User: The target is a lipocalin-like domain-containing protein from Flaviaesturariibacter.

Target sequence: MRHSFLYRTTLLALLMGLGFSCKKSDATEGPVNVGGYLESGNWRVSSFRDSGQDETAHFSGYTFTFAANGAVVATNTVTTATGYWGSGIDDGVSKVHLFFQTPPDFQDLNDDWDVRNASVTRIELADSSGGGSGVDVLVLERD

Starting nanobody, numbered sequentially like the target: QVQLQESGGGLVQPGGSLRLSCAASGTSGVSVFMGWYRQAPGKERELVASIFINGRAKYAESVEGRFTISRDNVKNTLYLQMNSLKPEDTAMYYCRDKSRNSWGQGTQVTVSS

Computed backbone of the complex, before any changes:
Amino acid sequence: MRHSFLYRTTLLALLMGLGFSCKKSDATEGPVNVGGYLESGNWRVSSFRDSGQDETAHFSGYTFTFAANGAVVATNTVTTATGYWGSGIDDGVSKVHLFFQTPPDFQDLNDDWDVRNASVTRIELADSSGGGSGVDVLVLERD
Amino acid sequence: QVQLQESGGGLVQPGGSLRLSCAASGTSGVSVFMGWYRQAPGKERELVASIFINGRAKYAESVEGRFTISRDNVKNTLYLQMNSLKPEDTAMYYCRDKSRNSWGQGTQVTVSS
């Protein structure tokens, strides 16, 4: 009498746990606007390849903070760079733009980047249409 | 809030030219990143050209070499010079402040023989 009821209750609880699987099935047939990811937390450049050169070291030690108002601030122990950013979807492609006036090394980040891969901890940006030979790649990772 | 107002659309024959303008107002700052978009009947809106405050520009493949985006940061005005127009360029053209995510109302361009 009591044993049959316990089995059915236990099985229903396990099946309800599998309901979380349905959330994964609506994951991203289309592009994701990554603005919310960037606004959450602090970021660093983990890889930057510009016109065939690895320029990652130019950004070593900088922490980037992306504000909802469109400001981006990068700071290390010596220098603070202030710029502008935004995100959106253009022609079915997720995009991030960056613009810094100073210092000169940060001007190399100025572009309208295509999002190739994105998660809450890692965003890979690329630009093959920027007029150089080859593909520029900028990878941001969350601290 | 930035306000955007387009002008310069109209009817033109194939091979003709038009110059679109977009006046921006309602803010003290110049927009960092601007673009022209178009939407033809039955199609999704697409980016035509974009330009940063420093003048660096990019173009859709379909218009490169025929269209020129430019800006006057003193007047806070965005332009699109459209040359060698084709029937396929027929669309409603929209100005966008991509930094503030603001859109204009659009101006119609019709290329018809």

Advisor: All structures and binding effects here are computed predictions, and none of these binders has been made or tested.

User: What happens with G to F at position 29 of the binder?

Advisor: G29, in CDR1, has no lasting contact with the target. The mutation is predicted to be strongly deleterious, and the model cannot place the new design on the target with confidence. The loop may need glycine's small size or backbone freedom, though that is only an inference. The starting design remains the running best.

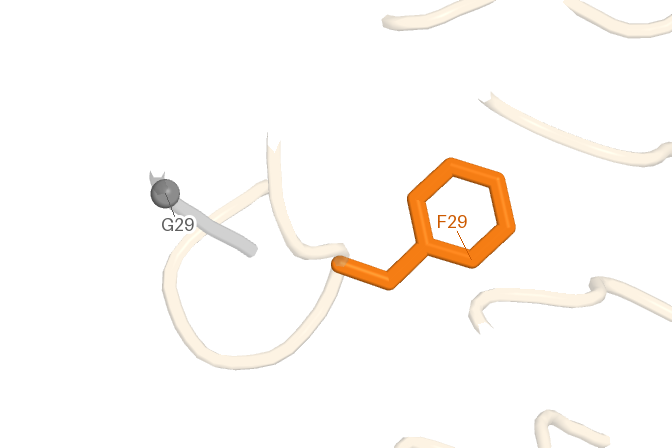
G to F at binder position 29, with no target residue close enough to draw; in the close-ups, old side chains are gray, new ones orange and target residues blue. These views use one predicted model apiece and draw its polar contacts as dashes; only those that persist from model to model count as bonds in the text.

User: What about N to D at position 54?

Advisor: N54, in CDR2, rests against the target's F99. This design comes out ahead in the prediction and becomes the running best. D54 lies against the same ring, so the contacts do not explain the gain. Aspartate has nearly the shape of asparagine, which suggests that the negative charge or the changed hydrogen bonding is responsible.

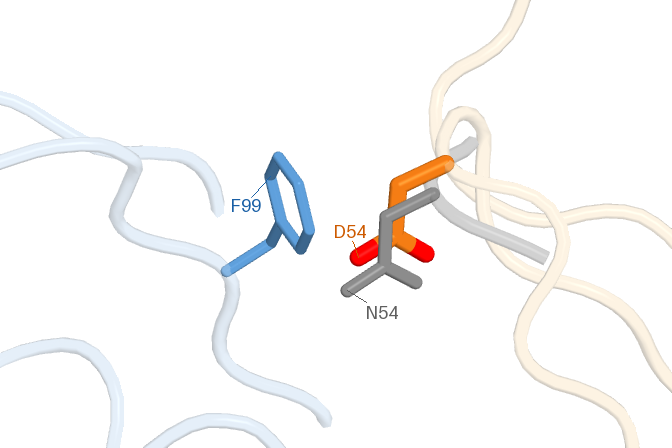
N to D at binder position 54, with the target's F99.

User: With D54 in place, how does F to I at position 33 do?

Advisor: F33, in CDR1, sits against the target's H97 and D112. The isoleucine design is expected to be a much weaker binder, so F33 stays. I33 still reaches both residues, and the target's D112 even gains a contact with the binder's F52 and a salt bridge with its K98. The list of partners therefore does not account for the drop. A flat aromatic ring may fit against the histidine more closely than a short, branched side chain can.

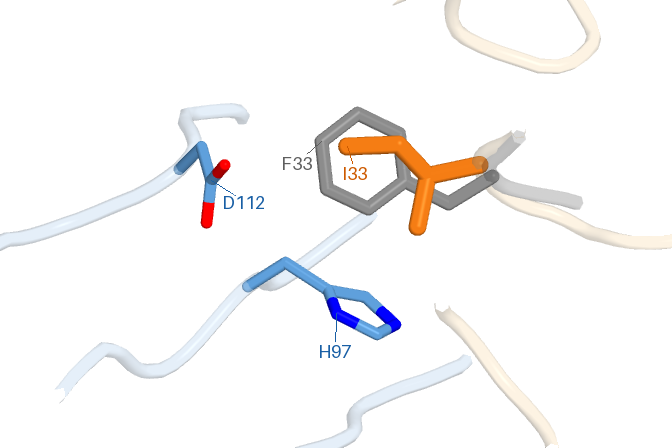
F to I at binder position 33, with the target's H97 and D112.

User: And N to D at position 101?

Advisor: N101, in CDR3, holds no steady contact with the target. The mutation is predicted to be beneficial, and it joins D54 in the running best. D101 hydrogen bonds to the target's N33 and to the backbone of I89, and lies against G88. A carboxylate is a good hydrogen bond acceptor, so it plausibly anchors CDR3 to this strand.

The pose also shifts. The binder's V32 leaves the target's F99 and picks up W85 and H97, while its I53 reaches Y84. In the framework, Y37 no longer presses against the target's D90, and L47 loses its backbone hydrogen bond to D91. The gain may reflect this whole rearrangement.

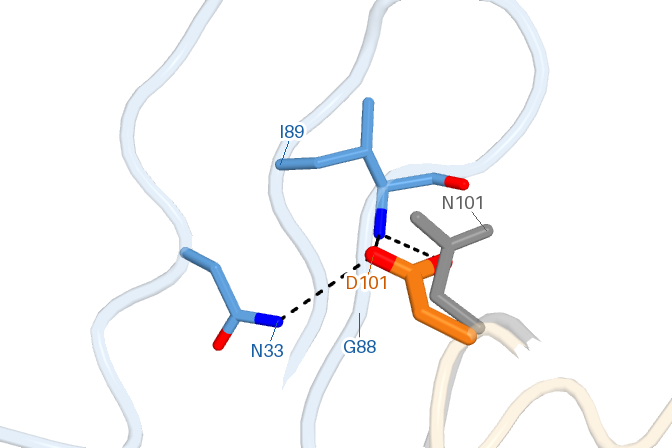
N to D at binder position 101, with the target's N33, G88 and I89.

User: What does G to F at position 29 do in this new background?

Advisor: G29 still has no regular partner on the target. The design comes out behind in the prediction, by less than before, and the running best is unchanged. F29 finds no steady contact either, but the binder moves. Its V32 returns to the target's F99 and gives up W85 and H97, and its I53 leaves Y84. The binder's F52 gains the target's H97, and R56 hydrogen bonds to the backbone of the target's N110. The bulky ring seems to act indirectly, undoing part of the arrangement that came with D101.

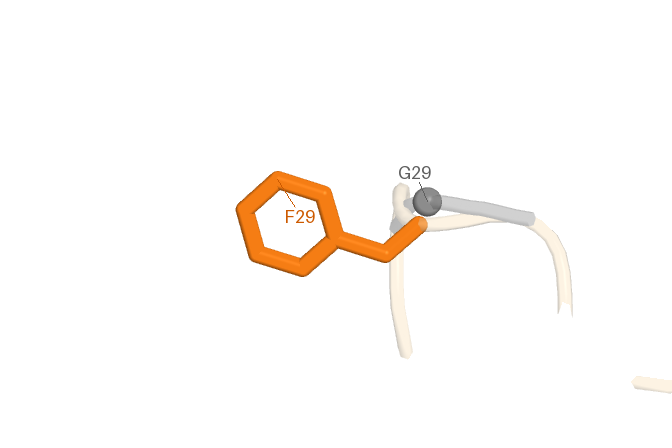
G to F at binder position 29, with no target residue near enough to be shown.

User: How about F to W at position 52?

Advisor: F52, in CDR2, lies against the target's F99, D111 and D112. With tryptophan, the design is expected to be a stronger binder, and it takes over as the running best. W52 keeps those partners and adds H97. The larger ring probably covers more of the patch formed by H97 and F99, enough to outweigh the loss of the salt bridge between the binder's R96 and the target's D90.

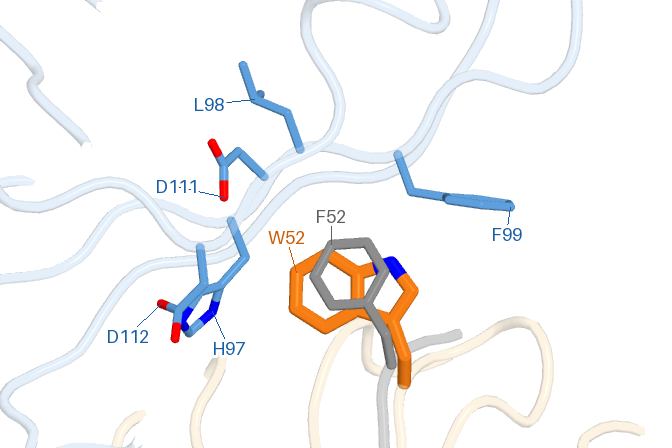
F to W at binder position 52, with the target's H97, L98, F99, D111 and D112.

User: Building on W52, what does R to W at position 100 do?

Advisor: R100, in CDR3, only grazes the target's N69 and S87. This design falls far behind in the prediction, so R100 is kept. W100 does settle against N69, but the pose shifts. The binder's S99 loses its contact with the target's G86 and its backbone hydrogen bond with S87, and V32 comes off the target's W85. Making room for the rigid ring appears to pull the neighboring part of CDR3 away from the strand it pairs with.

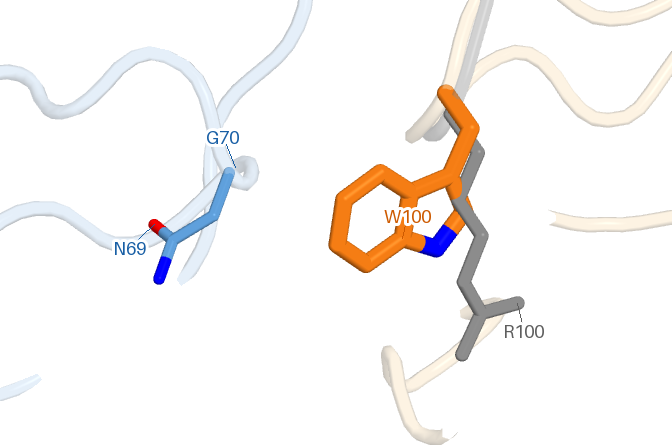
R to W at binder position 100, with the target's N69 and G70.

User: What about D to Q at position 54?

Advisor: D54 sits against the target's F99. The mutation is predicted to be deleterious, and the running best keeps its aspartate. Q54 touches F99 too, so again the contacts offer no explanation. Aspartate has now fared better than both asparagine and glutamine, which points to a preference for a carboxylate over a neutral amide here.

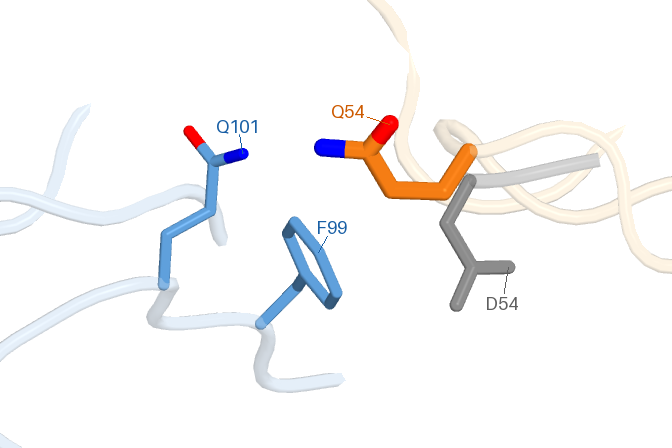
D to Q at binder position 54, with the target's F99 and Q101.

User: How does K to M at position 98 fare?

Advisor: K98, in CDR3, forms a salt bridge with the target's D90. A much weaker binder is expected from this mutation, and it is not carried forward. M98 merely brushes the target's H97. Elsewhere, the binder's F33 loses the target's D112, and D101 loses its hydrogen bond to the backbone of I89. Methionine is similar in length to lysine but uncharged, so the positive charge is probably what holds this part of the binder against an acidic surface.

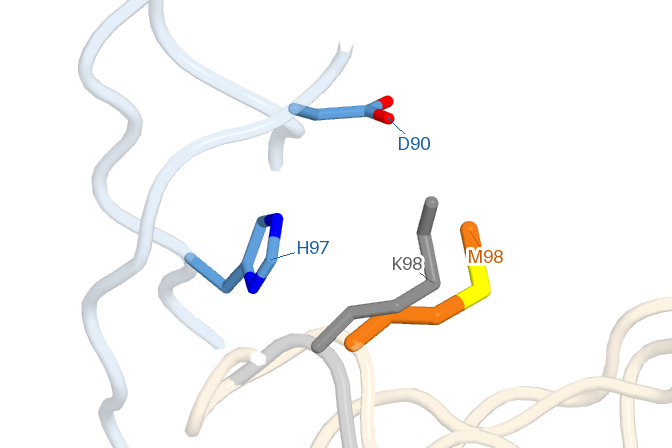
K to M at binder position 98, with the target's D90 and H97.

User: And S to I at position 50?

Advisor: S50, in CDR2, makes no consistent contact with the target. The mutation is predicted to be highly deleterious, and serine stays. No reliable bound arrangement emerges, so there are no new contacts to interpret. One possibility is that a larger side chain crowds the nearby binder residues that do meet the target.

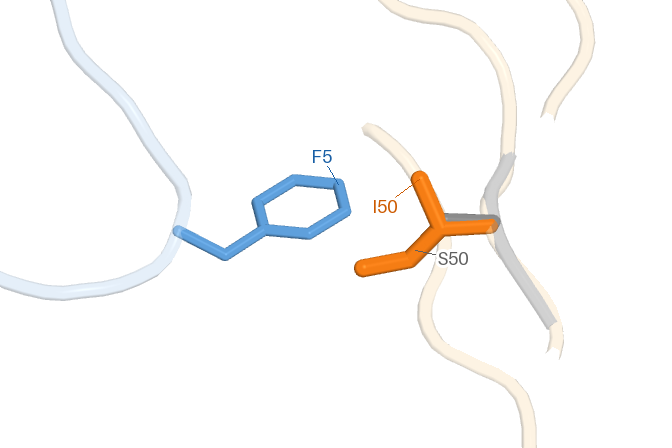
S to I at binder position 50, with the target's F5.

User: What happens with S to A at position 99?

Advisor: S99, in CDR3, lies against the target's G86, pairs backbone to backbone with S87 and hydrogen bonds to H97. The alanine design comes out far behind in the prediction, leaving the running best as it is. Its position on the target is too uncertain to describe. Alanine could in principle keep the backbone pairing, but it lacks the hydroxyl, so the bond to H97 is likely important for seating the loop.

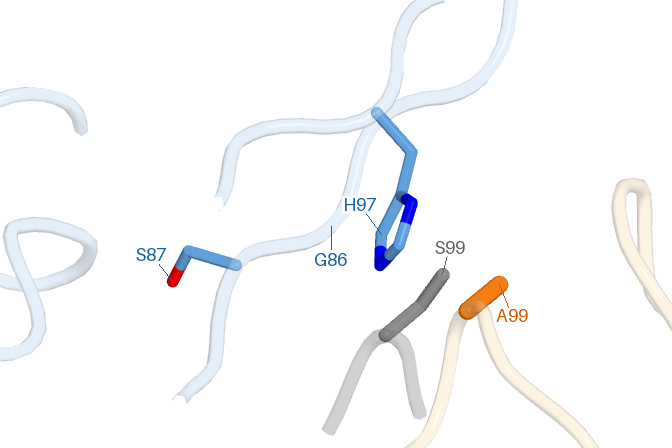
S to A at binder position 99, with the target's G86, S87 and H97.

User: What about G to V at position 29?

Advisor: In the running best, G29 makes only glancing contact with the target's N69. Valine is predicted to be strongly deleterious and is not kept. The model finds no dependable way to dock this design. Since both valine and phenylalanine do worse than glycine, the loop may have little room for a side chain here, or may need a backbone shape that glycine adopts most easily.

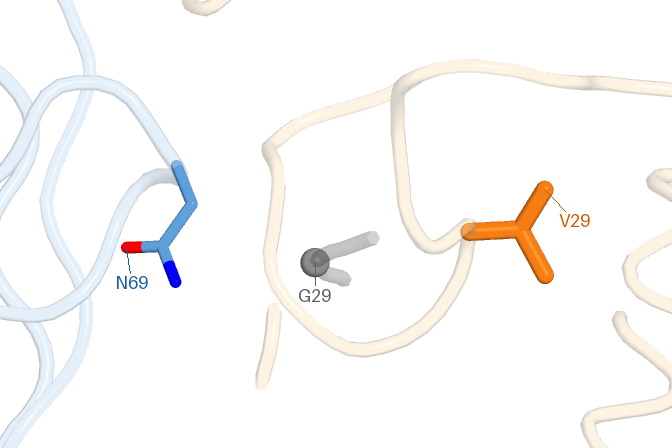
G to V at binder position 29, with the target's N69.

User: How does K to E at position 58 do?

Advisor: K58, in CDR2, just skims the target's F5, although in the starting design it forms salt bridges with the target's D111 and D127. The glutamate design is expected to be a far weaker binder, so K58 remains. E58 has no stable contact, and the pose shifts. Losing so light a touch hardly explains the result. More likely, the reversed charge is repelled by the target's aspartates, which can act over a distance.

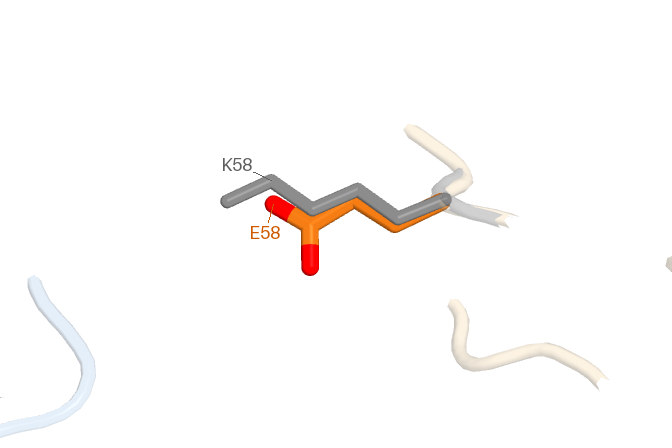
K to E at binder position 58, with no target residue close enough to draw.

User: And D to G at position 101?

Advisor: D101 hydrogen bonds to the target's N33 and the backbone of I89, and rests against G88. The prediction puts this design well behind the running best, by a large margin, and D101 is retained. The binder can no longer be placed with confidence. Glycine removes the carboxylate and may loosen the loop as well. Together with the earlier gain over asparagine, this supports the idea that aspartate anchors CDR3.

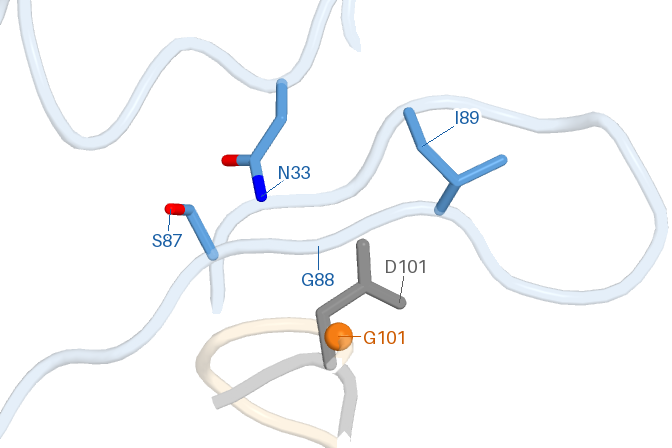
D to G at binder position 101, with the target's N33, S87, G88 and I89.

User: What does S to R at position 50 do?

Advisor: S50 has no persistent partner on the target. Arginine is predicted to be severely deleterious, and the running best stands. As with isoleucine, no trustworthy complex emerges. A positive charge might seem suited to this acidic target, but both a hydrophobic and a charged replacement fare badly, which suggests that size is the shared problem.

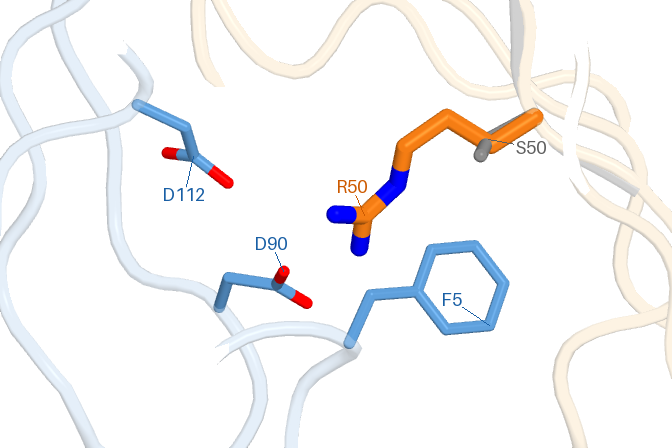
S to R at binder position 50, with the target's F5, D90 and D112.

User: Which design is best overall?

Advisor: It is the one carrying F to W at position 52, N to D at position 54 and N to D at position 101. It is expected to be a much stronger binder than the starting nanobody, and its interface is predicted with confidence.

Final sequence: QVQLQESGGGLVQPGGSLRLSCAASGTSGVSVFMGWYRQAPGKERELVASIWIDGRAKYAESVEGRFTISRDNVKNTLYLQMNSLKPEDTAMYYCRDKSRDSWGQGTQVTVSS

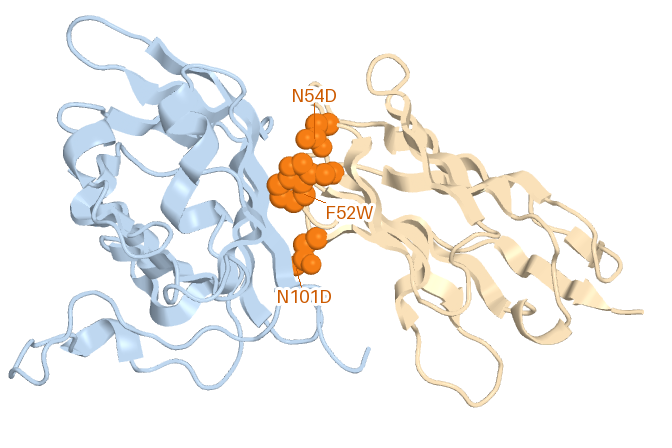
The whole final complex, with the target in pale blue, the binder in pale orange and the side chains that differ from the start as orange spheres.

User: What does this target want from a binder?

Advisor: The predictions favor a binder that covers the target's exposed strand residues Y84, W85, H97 and F99 with hydrophobic and aromatic side chains. The binder's V30, V32 and I53 gather around Y84, though none is varied here. Position 33 prefers phenylalanine to isoleucine against H97 and D112, and position 52 prefers tryptophan to phenylalanine across H97, F99, D111 and D112. Beside F99, position 54 favors aspartate over either amide.

Along the target's G86 to D90, they favor precise polar contacts from CDR3: lysine at 98 for the salt bridge to D90, serine at 99 for H97 and the backbone pairing with S87, and aspartate at 101 for N33 and the backbone of I89. The binder's R96 also hydrogen bonds to that backbone.

The predictions argue against removing those polar groups, and against larger residues at binder positions 29 and 50, a negative charge at 58 or a bulky ring at 100. Those positions touch the target little or not at all, yet the modelled binding depends on them.